Designing a minibinder against a VapC family toxin

The binder covers a mostly helical surface of a type II toxin-antitoxin system VapC family toxin from Spirosomataceae. This patch combines nonpolar side chains, acidic groups and exposed backbone.

Target sequence: MIYFDTDVLINYLIEQDSVKNQKAIQLYQEASKNGVFFCSLLCLQEAAFVLARLKVSANDIKTMVDGLMTSQTVNYDVVNYRRAIELARKIGFQNINDCIHTALAETHCKELYTFNQSDFKKIQKHTQLK

Starting binder, 70 residues: SPSARSLYDEYLRDFRRAEAAVRGARSAEERRRAAALAERLKARLRATPFGSDGTYIFVRLLNLLRRFRA

Co-folded model of the target and the binder:
């Protein structure tokens, strides 16, 4: 499974940067075709908030986030939370949401896709995710 | 499944028709008809979702309309 972070999902759903949009389309289509697409309810929650700020209608937001849900979509649990706290102790609690994404990806995935390499550089030192 | 594939091919064909109508629209009336075509297809996909392929076509329609109206 491949964990799609919220930034990749937003760049798939809404074309703001054409290069990132086309890359996100390619990544999503390939992962879905191969049955390896994964996102969490935290990703969908964050995406819905951003889409609302981008003036996407409520009906379109619902359709898009429901469309990204799969049978494997889950929320984080206490085990994921405790792992995320350990990561945040090392890299800073200002990145707590990225630590939760990482903990979820460690549990469910082998890879994490992001367009924000600078933020995830700090986390990469403390995880075996690719 | 064959029915899911057939539905996807139908929606993809209808998307390309909507895309062509948007790109070819010159008059205000043509623009209204092109937007209405795309909006009707979005409404059909909203009412009858069919997995990641349906989501893909929906996303393409949404972004087509956003560019068209920008």
């Amino acid at each position: 499974m491949i964990y799609f972070d919220t930034d990749v999902l937003i760049n798939y759903l809404i074309e703001q940067d054409s290069v990132k949009n086309q890359k996100a389309i390619q990544l999503y289509q390939e992962a879905s075709k191969n049955g390896v697409f994964f996102c969490s309810l935290l990703c969908l929650q964050e995406a819905a908030f951003v889409l609302a700020r981008l003036k996407v209608s409520a009906n379109d937001i619902k359709t898009m986030v429901d469309g990204l849900m799969t049978s494997q979509t889950v929320n984080y649990d206490v085990v994921n939370y405790r792992r995320a706290i350990e990561l945040a102790r090392k890299i800073g609690f200002q990145n707590i949401n990225d630590c939760i994404h990482t903990a979820l990806a460690e549990t469910h995935c082998k890879e994490l896709y992001t367009f924000n390499q600078s933020d995830f550089k700090k986390i990469q030192k403390h995880t075996q995710l690719k | 499944s064959p029915s899911a594939r057939s539905l996807y091919d139908e929606y993809l064909r209808d998307f390309r028709r909507a895309e062509a109508a948007v790109r070819g629209a010159r008059s205000a009336e043509e623009r209204r008809r092109a937007a209405a075509l795309a909006e009707r297809l979005k409404a059909r996909l909203r009412a009858t979702p069919f997995g990641s392929d349906g989501t893909y076509i929906f996303v393409r329609l949404l972004n087509l309309l956003r560019r068209f109206r920008a």

The binder's third helix lies across the target's Y12, L13, I14 and M64, while its second helix reaches toward the target's D60. All structures and outcomes here come from computation, with nothing measured at the bench. Each design mutates the reference, meaning the best binder so far, and is compared with it.

Q: What do K42Y, T55V, V59M and R67V do to the starting binder?

A: Predicted affinity falls sharply, and no reliable pose emerges. K42 and R67 originally form salt bridges with target D60 and E15, T55 hydrogen-bonds to target G67's backbone, and V59 rests on target Y12, L13 and M64. Losing several polar anchors together may be too costly.

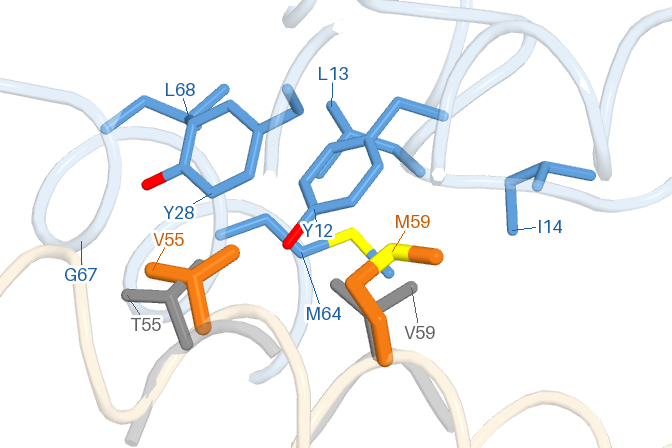
T55V and V59M near target Y12, L13, M64 and G67, with old side chains gray, new ones orange and target residues blue. In every panel, a dashed line is a polar contact in that particular model; the description keeps to bonds found in a majority of the models.

Q: How about Y56A, F58Y and V59A?

A: The modelled interface deteriorates. Binder A56 gives up target Q29 for a backbone hydrogen bond to target Y12, and Y58 adds a hydrogen bond to target D60. However, A59 only grazes target Y12 and L13, so lost nonpolar packing may outweigh these gains.

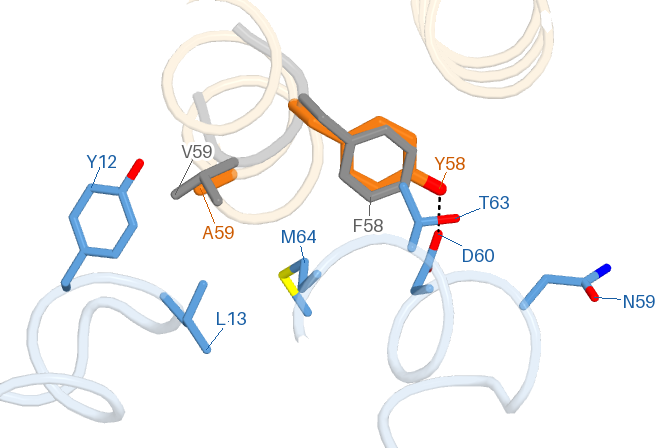
F58Y and V59A with target Y12, L13, D60 and M64.

Q: What follows from K42L, Y56H and F58V?

A: The combination is predicted to be very harmful, leaving the binder's placement uncertain. Leucine cannot keep K42's salt bridge to target D60, histidine replaces the tyrosine against target Q29, and valine offers less surface than F58 to target T63 and M64. Their separate effects are unresolved.

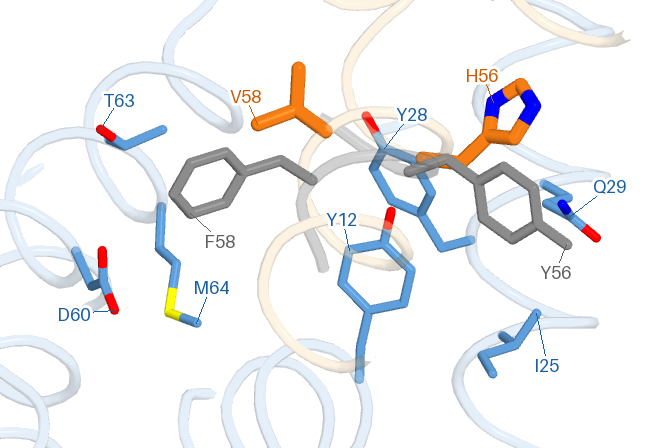
Y56H and F58V beside target Q29, D60, T63 and M64.

Q: And T55Y, F58L, V59A and N63F?

A: Predicted affinity drops steeply, with no dependable pose. Two nonpolar contact residues shrink, while aromatic rings replace T55 and N63, which hydrogen-bond to the target backbone at G67 and at L13 and E15. Both packing and polar pairing probably suffer.

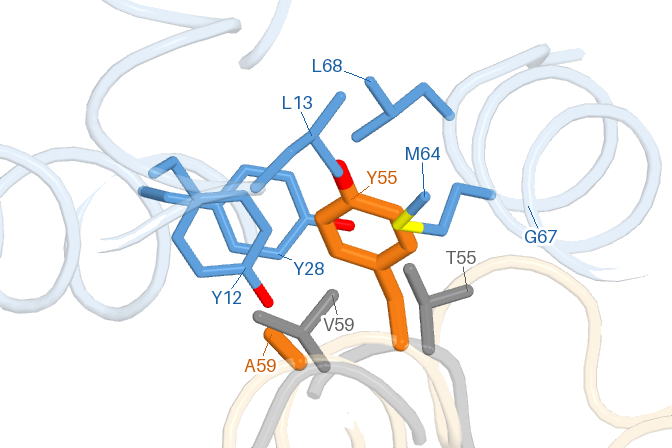
T55Y and V59A laid onto the earlier pose, near target Y12, L13 and G67.

Q: What happens with R46D, Y56I and F58L?

A: The modelled interface deteriorates badly, and its geometry is unsettled. Aspartate puts a negative charge where R46 pairs with target D60, which could cause repulsion. The aromatic rings against target Q29 and M64 also disappear, so charge alone cannot be blamed.

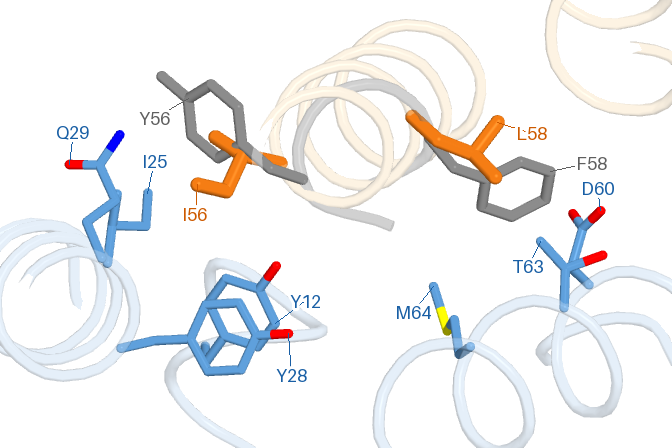
Y56I and F58L with target Y28, Q29, T63 and M64.

Q: What does K42H do alone?

A: It is predicted to be strongly harmful. The salt bridge to target D60 becomes a hydrogen bond. Histidine is shorter than lysine and mostly uncharged, suggesting that this position needs a positive charge with enough reach.

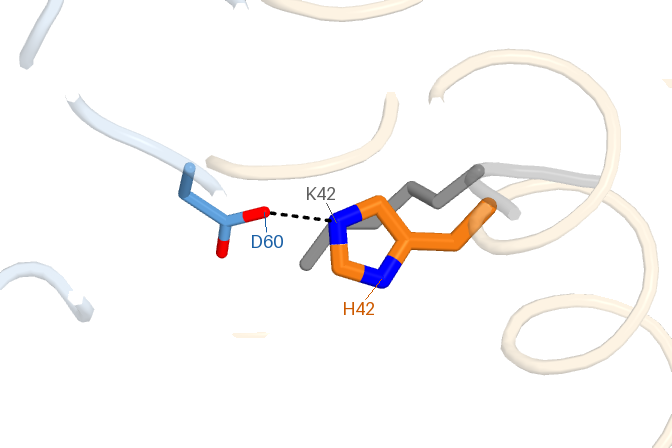
K42H next to target D60.

Q: How do V59L, N63I and R67N fare?

A: Predicted affinity falls a long way, and the binder finds no convincing pose. Leucine adds bulk against target Y12 and L13, isoleucine cannot make N63's side-chain hydrogen bonds, and asparagine lacks the charge that pairs R67 with target E15. Any of these could contribute.

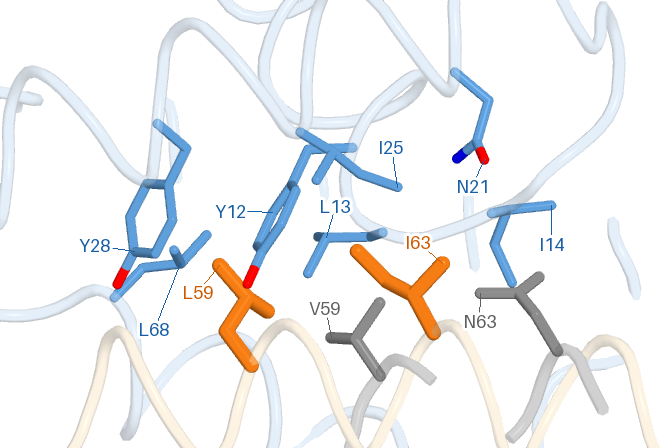
V59L and N63I placed on the earlier pose, near target Y12, L13 and I14.

Q: What about F58Y by itself?

A: It is predicted to be harmless, with no clear gain, so the starting binder remains the reference. The ring still lies against target D60, T63 and M64, and its hydroxyl hydrogen-bonds to D60. Binder R46 loses its salt bridge to that aspartate, so the changes may cancel.

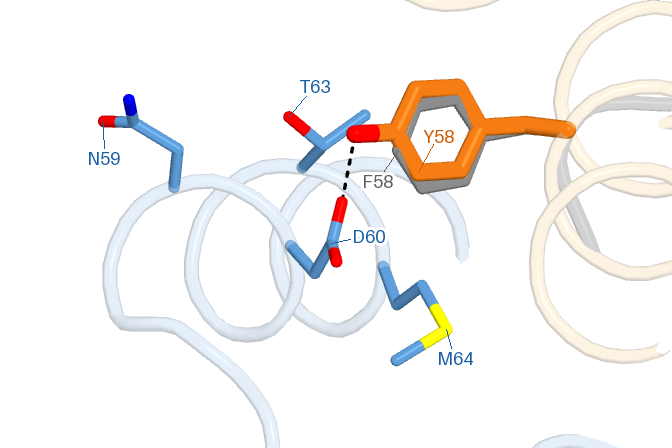
F58Y beside target D60, T63 and M64.

Q: What comes of L62F, N63T and F68Y?

A: Together they are predicted to be harmful. Binder F62 trades target D60 for I14 and V56 while keeping M64. Binder T63 loses asparagine's hydrogen bonds to the target backbone and merely brushes target E15, a plausible cost. Binder position 68 has no lasting target contact either way.

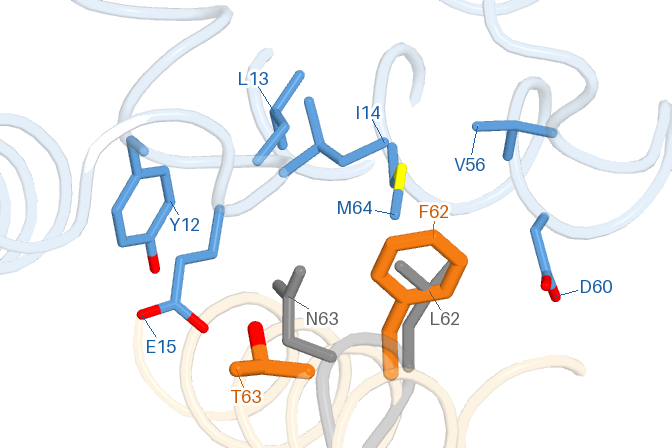
L62F and N63T among target I14, E15, V56 and M64.

Q: What is the effect of Y56N, R66Y and R67E?

A: The modelled interface deteriorates severely, with no trustworthy pose. The binder side chains against target Q29 and I14 both change, and glutamate replaces the arginine paired with target E15. Repulsion there is possible, though this design does not isolate it.

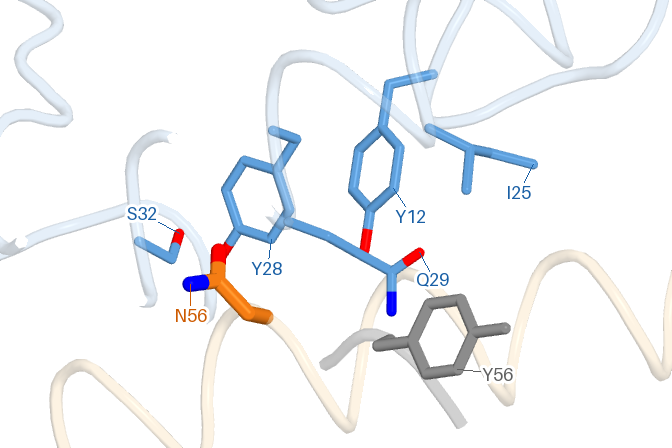
Y56N overlaid on the earlier pose, near target Y28 and Q29.

Q: How does R66K compare?

A: Predicted affinity falls sharply. Arginine lies against target I14, whereas lysine makes only glancing contact with target I14 and E15. Since the charge is unchanged, arginine's length and broad, flat tip probably matter.

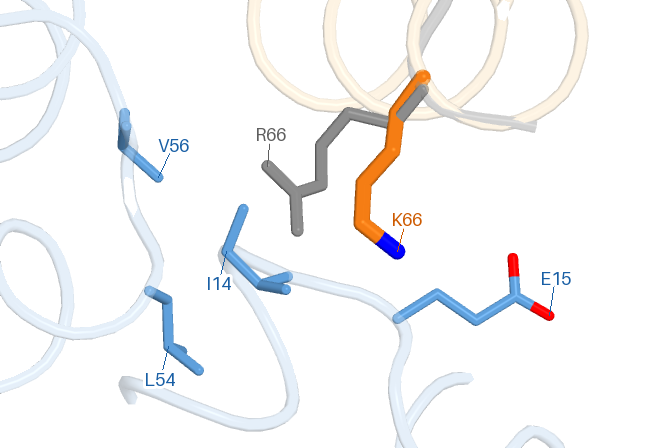
R66K near target I14 and E15.

Q: What does Y56T do?

A: Predicted affinity rises, and this design becomes the reference. Threonine keeps contact with target Q29 and hydrogen-bonds to target Y12 through both backbone and side chain. Binder T55 now also meets Y12, and binder N63 and R67 settle against target E15. A small polar residue may let the helix sit closer.

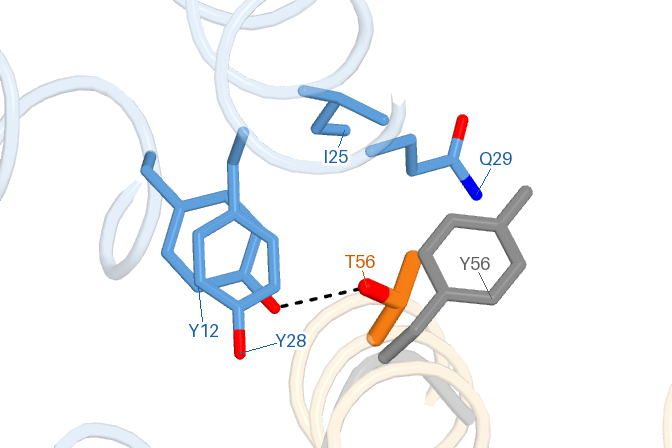
Y56T with target Y12, Y28 and Q29.

Q: What happens when F58L is added?

A: The modelled interface deteriorates greatly. Leucine keeps target T63 but loses D60 and M64, and binder V59 also loses M64. A new hydrogen bond from binder R46 to target T63 does not compensate. This site appears to need an aromatic ring's breadth.

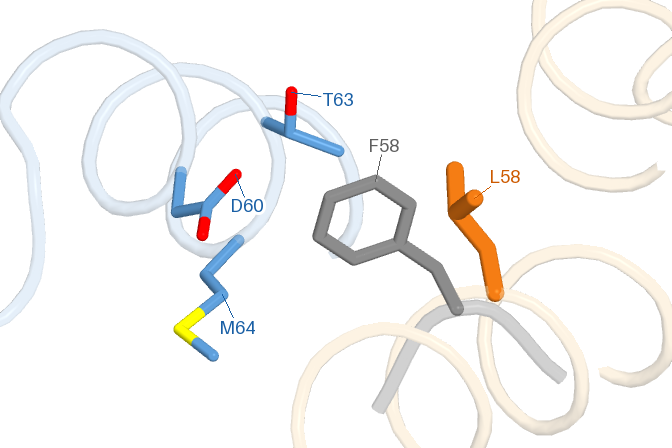
F58L beside target D60, T63 and M64.

Q: And R46Y, S52I and F58N?

A: They are predicted to be very harmful, and no pose can be trusted. Tyrosine removes R46's charge near target D60, isoleucine adds bulk by target Y28, and asparagine removes the ring against target M64. That loss fits the F58L result, although the other mutations may contribute.

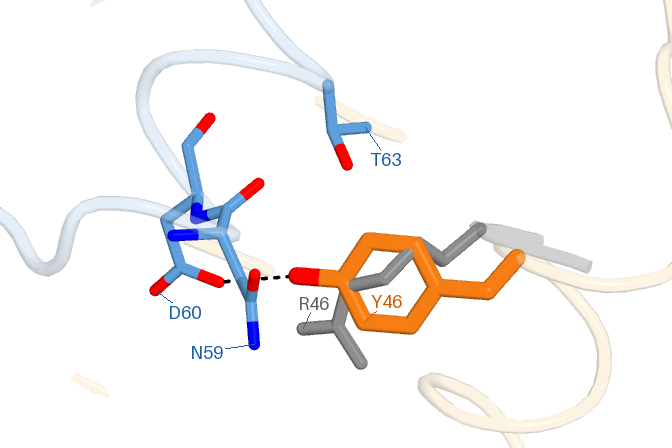
R46Y near target N59, D60 and T63.

Q: What does L37E change?

A: Predicted affinity plunges, and the pose becomes uncertain. L37, in the binder's second helix, has no persistent target contact, so contacts do not explain this. A charge here might disturb the binder's own fold.

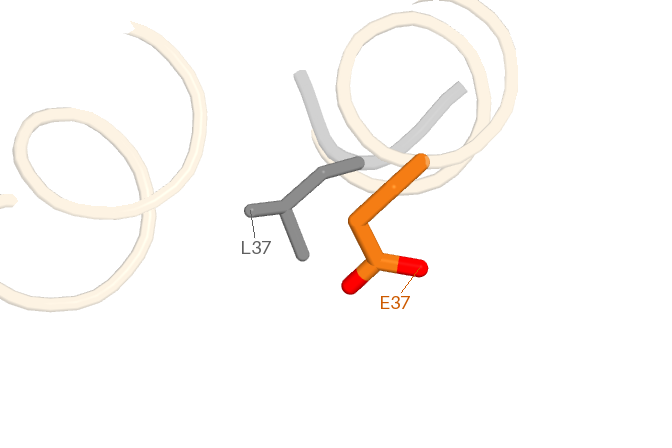
L37E laid onto the earlier pose, with no target residue close enough to draw.

Q: How do F50L, S52P and L62F fare?

A: The modelled interface improves, and all three join Y56T in the reference. Binder L50, in a loop, grazes target T63, while P52 keeps target Y28 and adds S32. F62 reaches target I14 and V56 as well as M64. Binder R66 shifts its hydrogen bond from target L54's backbone to E15's, and V59 loses target M64. Broader packing may explain the gain, but no single mutation can be credited.

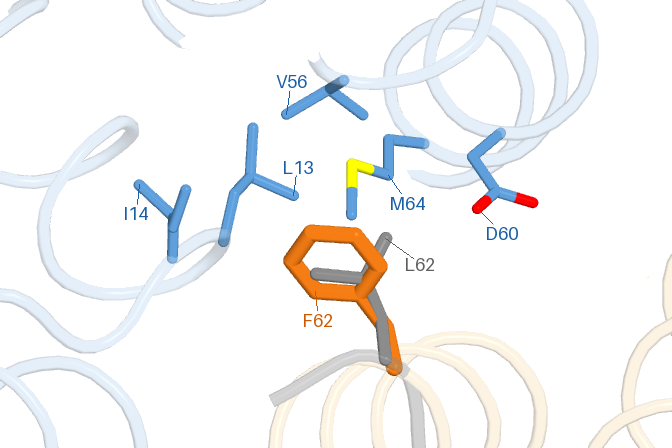
L62F among target I14, V56 and M64.

Q: What about P2A, L45I, A47R and F58Y?

A: This set is predicted to be helpful and is carried into the reference. The first three make no sustained target contact. Y58 hydrogen-bonds to target D60 and V59 regains target M64, while binder R46 loses target N59 and its D60 salt bridge. F58Y alone was neutral earlier, so the benefit may depend on the new background or the accompanying mutations.

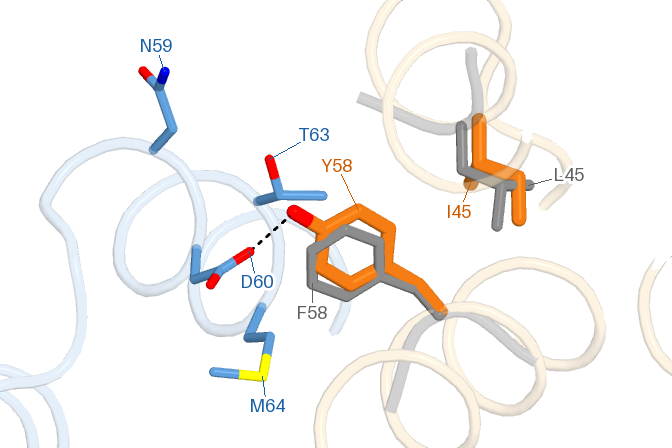
F58Y and L45I near target N59, D60, T63 and M64.

Q: What results from R46E, T55V, T56I and Y58F?

A: Predicted affinity falls. Binder positions 55, 56 and 58 lose their hydroxyls and their hydrogen bonds to target G67, Y12 and D60, respectively. I56 lies against target Y12, Y28 and Q29, while E46 scarcely reaches target T63. Nonpolar contact seemingly fails to replace the polar bonds.

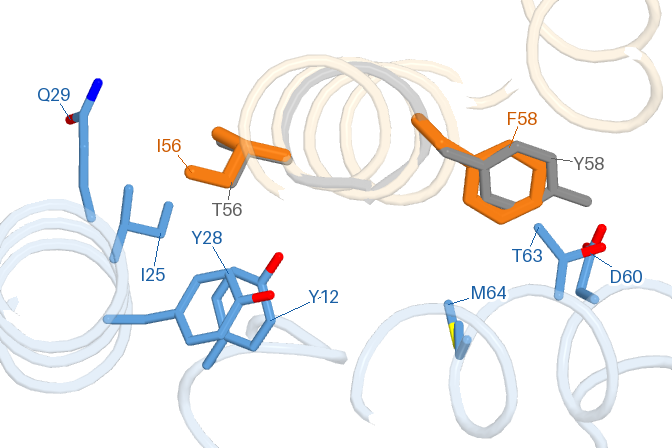
Y58F and T56I with target Y12, Y28, D60 and M64.

Q: What does N63D do?

A: It is predicted to be harmful. Aspartate keeps a hydrogen bond to target E15's backbone but loses the one to L13's, and binder V59 loses target M64. The new negative charge also sits close to E15, so repulsion probably compounds the loss of a hydrogen-bond donor.

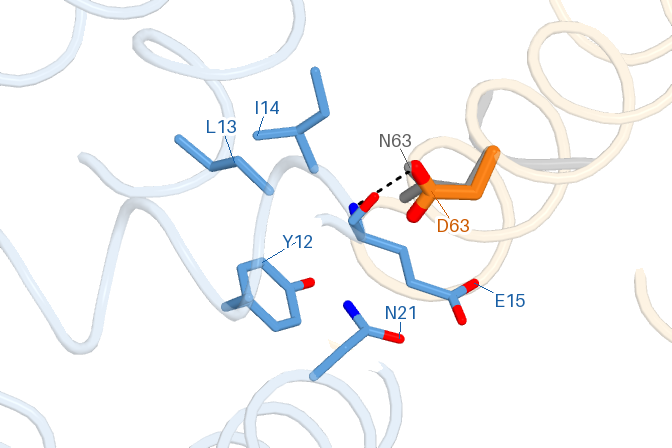
N63D beside target L13, I14 and E15.

The best design overall carries P2A, L45I, A47R, F50L, S52P, Y56T, F58Y and L62F. It is predicted to bind far better than the starting binder, with a confidently modelled interface.

Final binder: SASARSLYDEYLRDFRRAEAAVRGARSAEERRRAAALAERLKARIRRTPLGPDGTTIYVRLFNLLRRFRA

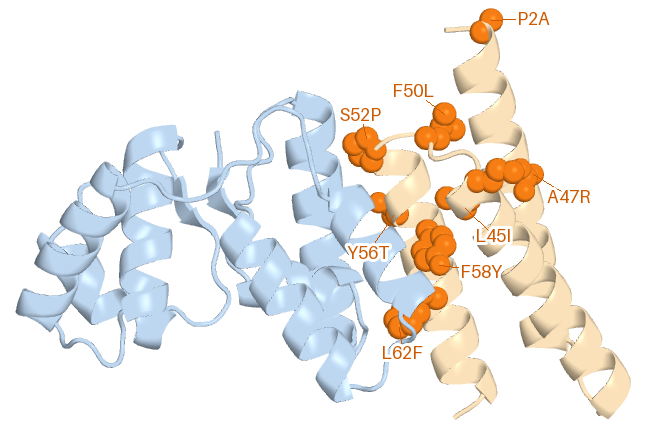
The final complex, with the target pale blue, the binder pale orange and side chains that differ from the start as orange spheres.

For this target, the predictions favor a nonpolar core flanked by polar anchors. Binder position 58 wants an aromatic ring against target T63 and M64. V59 and F62 complete the core over target Y12, L13, I14 and M64, and P52 meets target Y28 and S32, although support for these three comes only from combined mutations.

Around that core, the predictions favor threonine at binder position 56 for hydrogen bonds to target Y12, asparagine at 63 for the target backbone at L13 and E15, lysine at 42 for target D60, and arginine at 66 against target I14. With less direct evidence, they also favor keeping T55 by target G67 and R67 by target E15. They argue against shrinking the ring at 58, placing acids near target E15, stripping out the hydrogen-bonding hydroxyls together, and putting glutamate at binder position 37, even though it lies away from the interface.